Substitutions in a minibinder directed against a CopG family protein

The target is a ribbon-helix-helix protein of the CopG family from Stenotrophomonas, and the sequence used here may represent a single domain of it. The binder is a helical miniprotein of 70 residues.

Target sequence: MTLTPKPPLTAVLPKVSLSSTLRQALAARARAAGVSESEAVRQWLTAYLARPQLLRSPVAGPRDDRLSPIQASRDLADRVRREAQRQHVSVAELIRRVVAFQVL

Starting binder sequence: MSVVEEIEAALAQGNEAGYELALIFRLRADRIEEAVRRNPGSRRLRRRARRYRRIIRRLRRAFRRAMLVN

The site on the target comprises a helical stretch from Thr21 to Ala32, a loop from Gln53 to Pro62, and the end of the chain from Arg97 to Leu104. The binder meets it with its second and third helices and a short tail. All structures described here, and every gain, loss or absence of change in binding, are computed estimates rather than measurements. Each mutant carries one substitution in the binder and is compared with the parent, the best design up to that point.

1. Introducing Arg64His is predicted to leave binding intact. In the binder's third helix, Arg64 lies against the target's Phe101 and hydrogen bonds to its backbone. Histidine does both, which suggests that the length and charge of arginine are dispensable here. The starting design remains the parent.

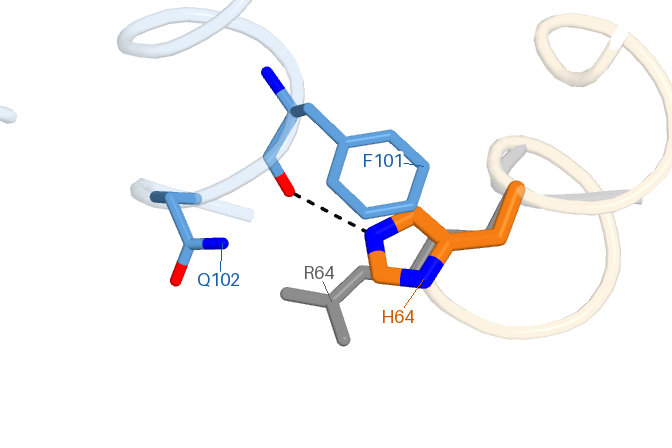
Arg64His beside the target's Phe101 and Gln102, with the old side chain in gray, the new one in orange and target residues in blue. The close-ups each come from a single predicted structure, whose polar contacts are dashed; the text goes by what most predictions agree on, which may be fewer bonds.

2. Glu34Val has no appreciable effect on predicted binding. Glu34, in the second helix, forms a salt bridge with the target's Arg31, whereas valine finds no stable partner in this mutant. The ion pair apparently contributes little, as is common where charges are exposed to water. The substitution is not retained.

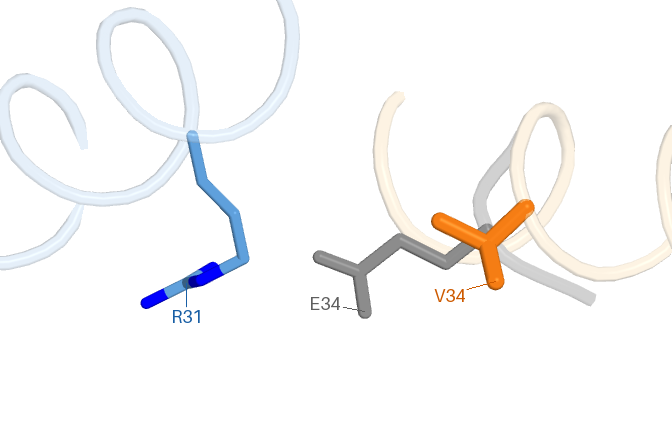
Glu34Val with the target's Arg31.

3. After Arg64Gln, the binder is expected to bind as before. Glutamine, like histidine, preserves the packing against the target's Phe101 and the hydrogen bond to its backbone. A neutral hydrogen bond donor therefore seems sufficient, and the parent is unchanged.

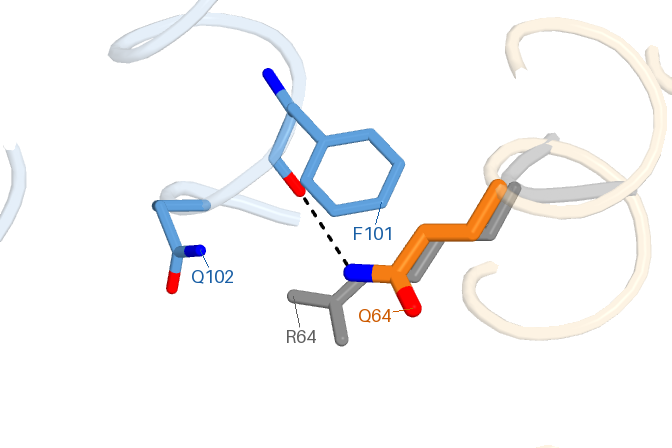
Arg64Gln with the target's Phe101 and Gln102.

4. Introducing Asp30Asn lowers predicted binding. Asp30, in the second helix, rests on the target's Ala28 and forms a salt bridge with its Arg29. Asparagine has almost the same shape and keeps the Ala28 contact, but it lacks the charge needed for the bridge. That charge probably matters, perhaps the more so because the binder's own Arg26 also lies near Arg29. Aspartate is kept.

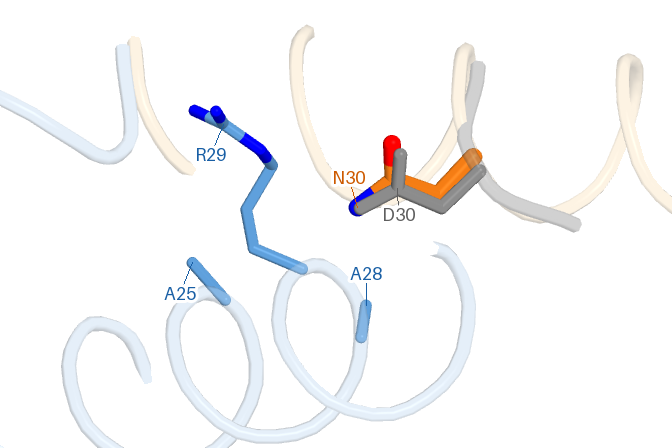
Asp30Asn with the target's Ala25, Ala28 and Arg29.

5. Leu27Ile improves binding in the model. Both side chains pack from the second helix onto the target's Gln24 and Ala25, but in the mutant the binder's Leu23 also reaches Ala25. Isoleucine branches closer to the backbone than leucine, and this shape may let the helices settle more snugly around the small alanine. The mutant becomes the parent.

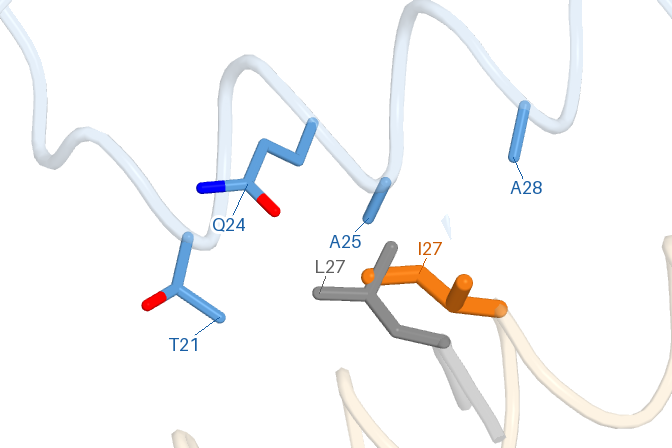
Leu27Ile with the target's Thr21, Gln24, Ala25 and Ala28.

6. After Arg64His, now combined with Ile27, the binder is predicted to bind much as the parent does. Histidine again reproduces the packing and backbone hydrogen bond that arginine makes with the target's Phe101. Elsewhere, the binder's Glu16 gains contact with the target's Val59, to no evident benefit. Arg64 stays.

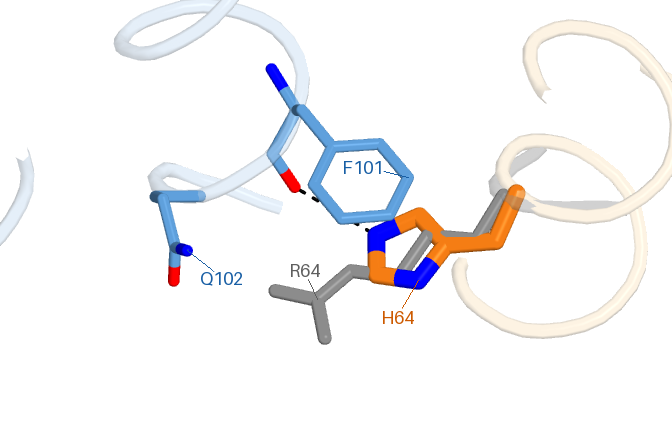
Arg64His in the Ile27 parent, with the target's Phe101 and Gln102.

7. Introducing Tyr19Ala is expected to preserve binding. Tyr19, in the second helix, touches the target's Val59 and Ala100 and hydrogen bonds to the Ala100 backbone; alanine keeps only the Val59 contact. The binder also loses the packing of Ala22 on the target's Leu104 and the backbone hydrogen bond from Ala66 to the target's Arg56. New hydrogen bonds may compensate: the binder's Glu16 and Glu20 engage the target backbone at Gly61, and its Arg26 does so at Leu104. The parent is unchanged.

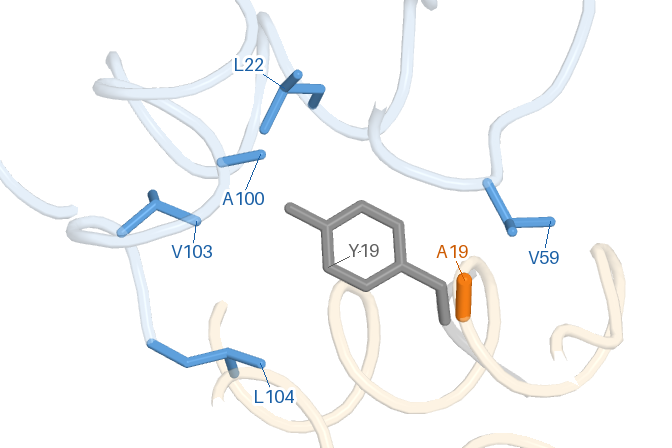
Tyr19Ala with the target's Leu22, Val59, Ala100, Val103 and Leu104.

8. Val69Leu makes little difference to computed binding. In the binder's tail, either residue lies along the target's Leu54, Leu55 and Arg56 and forms a main-chain hydrogen bond with Leu54. This bond needs no particular side chain, and the larger leucine finds no new partner, which plausibly explains the tolerance. Valine is retained.

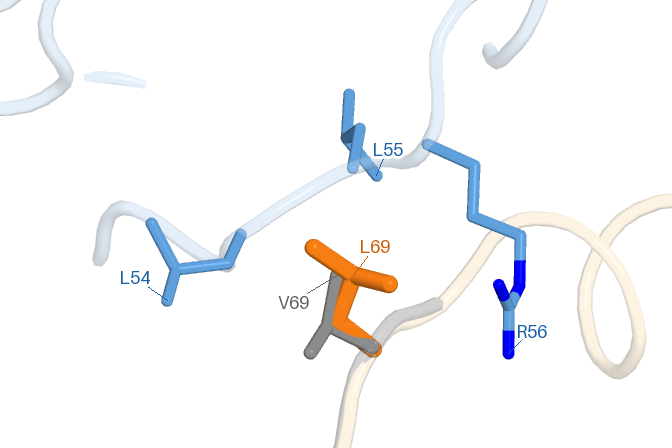
Val69Leu with the target's Leu54, Leu55 and Arg56.

9. After Tyr19Phe, predicted binding is about the same. Removing the hydroxyl eliminates the hydrogen bond to the target's Ala100 backbone, while the ring stays against Val59 and Ala100 and also touches Ala60. As in the alanine mutant, the binder's Arg26 gains a hydrogen bond to the backbone of the target's Leu104. Neither hydroxyl nor ring appears essential, although the parent keeps its tyrosine.

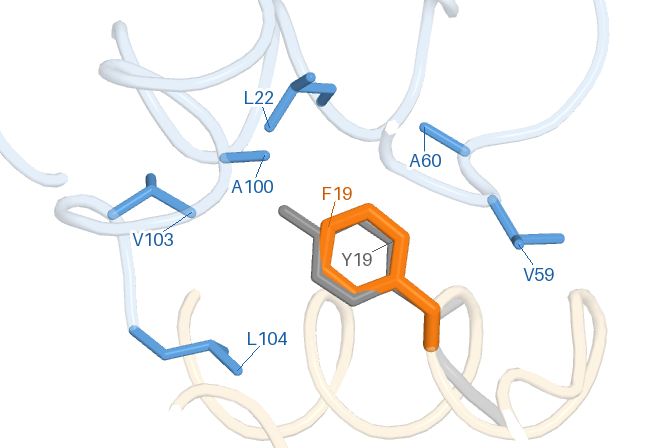
Tyr19Phe with the target's Leu22, Val59, Ala60, Ala100, Val103 and Leu104.

10. Introducing Arg60Ile is predicted to reduce binding. From the third helix, Arg60 both packs against the target's Leu104 and hydrogen bonds to its backbone. Isoleucine can only pack, and the binder's Arg64 also loses its hydrogen bond to the target's Phe101. Gains elsewhere, including Phe63 against the target's Phe101 and an Arg26 hydrogen bond to its Leu104, do not make up the difference. Position 60 seems to need a polar tip, and the mutant is discarded.

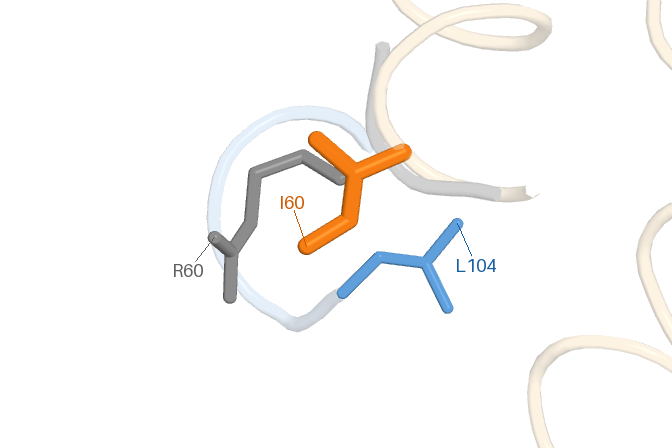
Arg60Ile with the target's Leu104.

11. Ile56Asn weakens modelled binding. Ile56, also in the third helix, only grazes the target's Leu104, and asparagine makes no lasting contact. The cost may be indirect, because the binder's Arg60, a turn away, loses its hydrogen bond to the Leu104 backbone. Isoleucine could help position that arginine or stabilize the binder's fold, and it is kept.

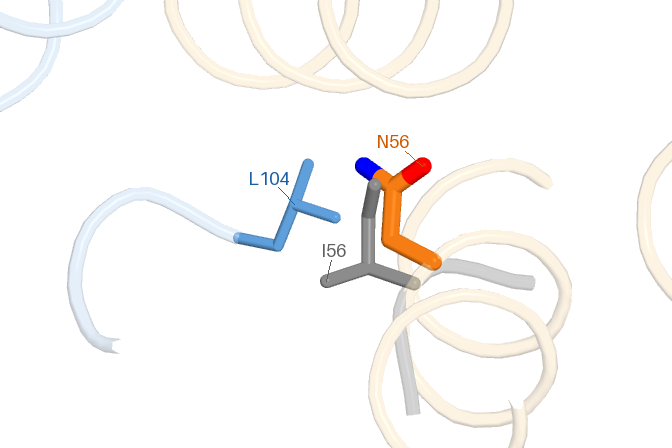
Ile56Asn with the target's Leu104.

12. After Arg37Met, the binder is expected to bind as well as before. Arg37, late in the second helix, has only marginal contact with the target's Ala32, and methionine has no consistent contact with the target. There is apparently little to lose at this edge of the interface. The parent stands.

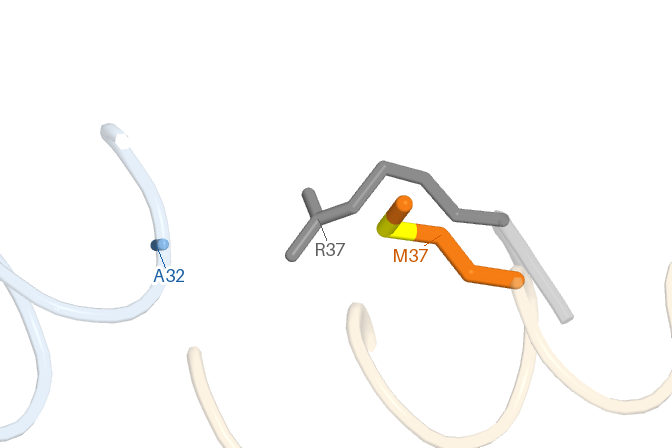
Arg37Met with the target's Ala32.

13. Introducing Leu68Asp lowers computed binding. In the tail, Leu68 packs against the target's Gln53 and Phe101, and its backbone hydrogen bonds to the target's Arg56. Aspartate merely brushes Gln53, and the adjacent binder residue Met67 loses contact with the target's Arg97. A short, charged side chain is poorly suited to covering an aromatic ring and probably loosens the tail. The substitution is rejected.

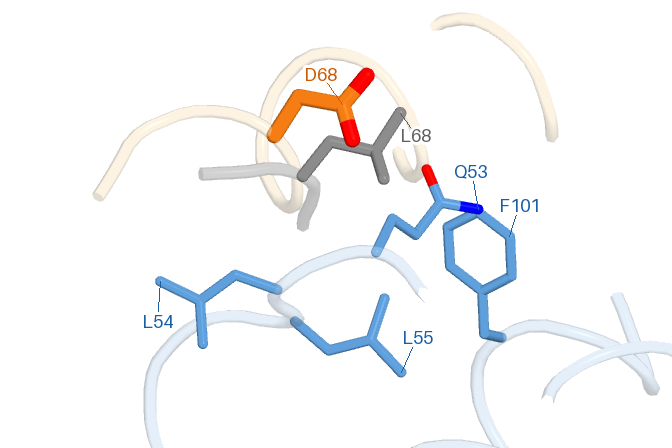
Leu68Asp with the target's Gln53, Leu54, Leu55 and Phe101.

14. Arg26Tyr is predicted to weaken binding. Arg26, in the second helix, packs against the target's Arg29, Val103 and Leu104, despite sharing a positive charge with Arg29. Tyrosine removes that repulsion but exchanges Val103 for Ala25. Several contacts form elsewhere, including a salt bridge from the binder's Asp30 to the target's Arg31, while Glu16 leaves the target's Gly61 and Tyr19 leaves its Ala100. Since Tyr19Ala tolerates the loss of Ala100, that change alone is an unlikely cause; the rigid ring may fit less well than the flexible arginine. Arg26 remains.

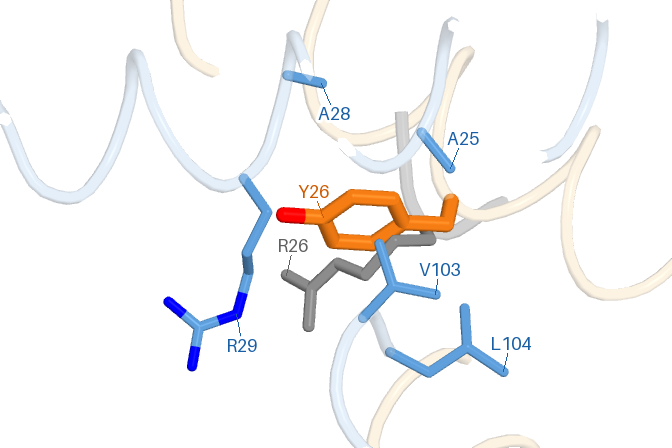
Arg26Tyr with the target's Ala25, Ala28, Arg29, Val103 and Leu104.

15. After Glu34Val, this time in the Ile27 parent, the binder is predicted to bind more tightly. The salt bridge to the target's Arg31 is again lost, but valine now packs against Arg31 and Ala32, and the binder's Glu16 gains the target's Val59. The same substitution is neutral in the starting design, so Ile27 may seat the helix in a way that brings valine within reach of these residues. This mutant becomes the parent.

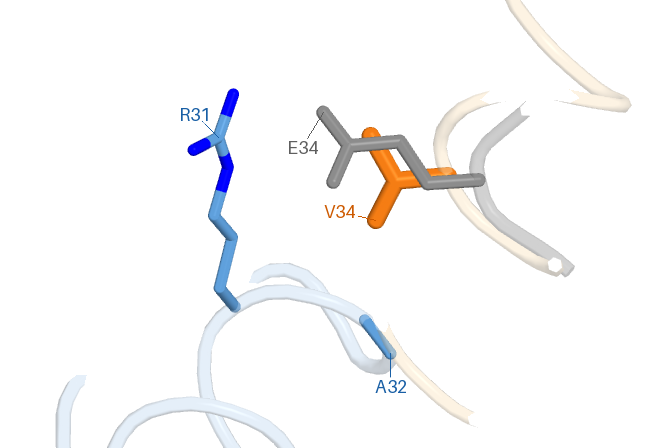
Glu34Val in the Ile27 parent, with the target's Arg31 and Ala32.

16. Introducing Ile24Leu leaves predicted binding essentially unchanged. Either isomer, at this position in the second helix, makes only glancing contact with the target's Thr21. Branching presumably matters less here than at position 27 because the side chain is so little engaged. Isoleucine is retained.

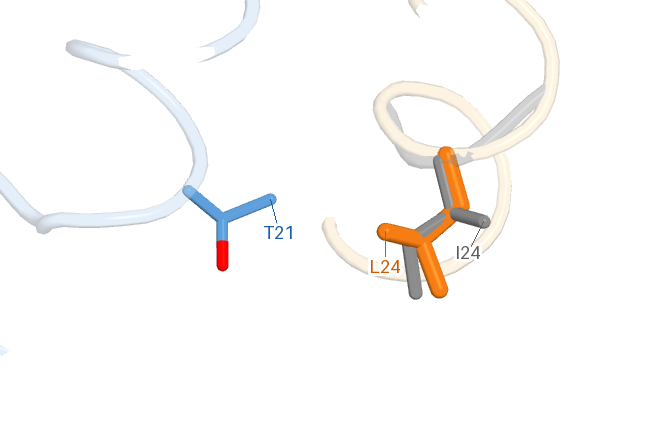
Ile24Leu with the target's Thr21.

17. Arg64His, in the parent carrying Ile27 and Val34, has no clear effect on modelled binding. The packing and hydrogen bond to the target's Phe101 persist, and the binder's Arg60 gains hydrogen bonds to the side chain and backbone of the target's Gln102. These additions bring no evident advantage, possibly because they replace bonds to water. The parent is unchanged.

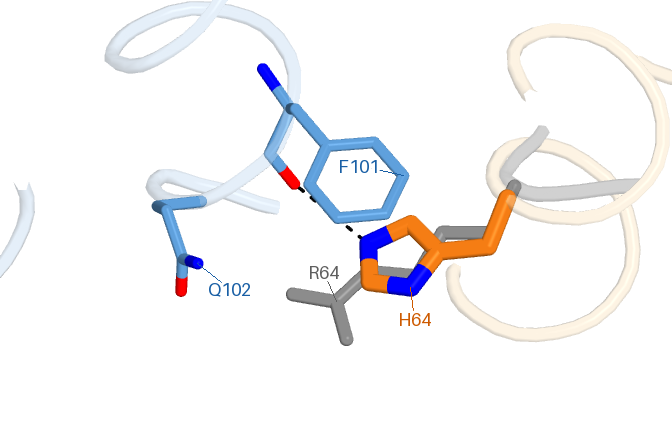
Arg64His in the Ile27 and Val34 parent, with the target's Phe101 and Gln102.

18. After Glu16Ala, the binder is expected to bind about as tightly. Glu16, early in the second helix, lies along the target loop at Val59, Ala60 and Gly61, whereas alanine reaches only Val59. The glutamate has no charged partner there, and its extra packing seems to be worth little. The substitution is not adopted.

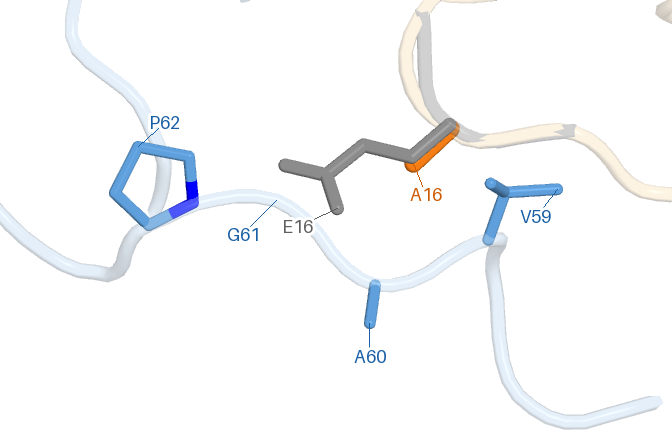
Glu16Ala with the target's Val59, Ala60, Gly61 and Pro62.

The best design carries Leu27Ile and Glu34Val. It is predicted to bind better than the starting design, and its interface is modelled with confidence.

Final binder sequence: MSVVEEIEAALAQGNEAGYELALIFRIRADRIEVAVRRNPGSRRLRRRARRYRRIIRRLRRAFRRAMLVN

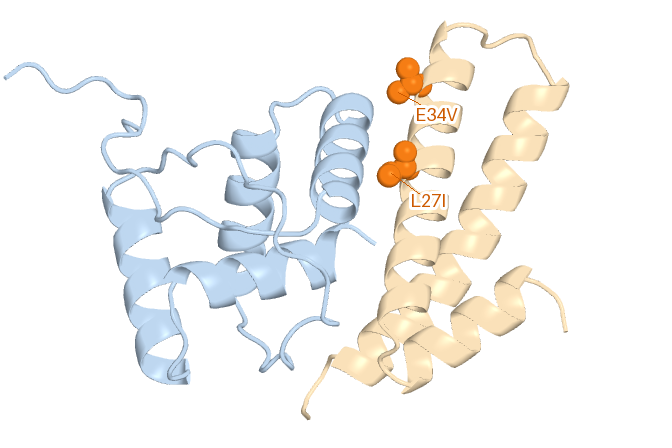
The final complex, with the target in pale blue, the binder in pale orange and the side chains that differ from the start as orange spheres.

Against the target helix running from Thr21 to Ala32, the predictions favor compact, branched hydrophobic residues in the binder: isoleucine at position 27 over Gln24 and Ala25 and, with that in place, valine at 34 against Arg31 and Ala32. Between them they favor a negative charge at 30 to pair with the target's Arg29. Around the target's Leu104, they favor arginine at binder position 26, a hydrogen bond donor such as arginine at 60, and hydrophobic support at 56. The target's Phe101 is suited by a hydrophobic residue at binder position 68 and accepts arginine, histidine or glutamine at 64. The binder's Leu23, Phe63 and Met67 also pack at the interface, although their requirements are untested.

Binder positions 16, 19, 24, 37 and 69 tolerate the individual substitutions examined. The changes to avoid, according to the predictions, are neutralizing Asp30, placing tyrosine at 26, stripping the polar tip from 60, and putting short polar or acidic residues in place of Ile56 or Leu68.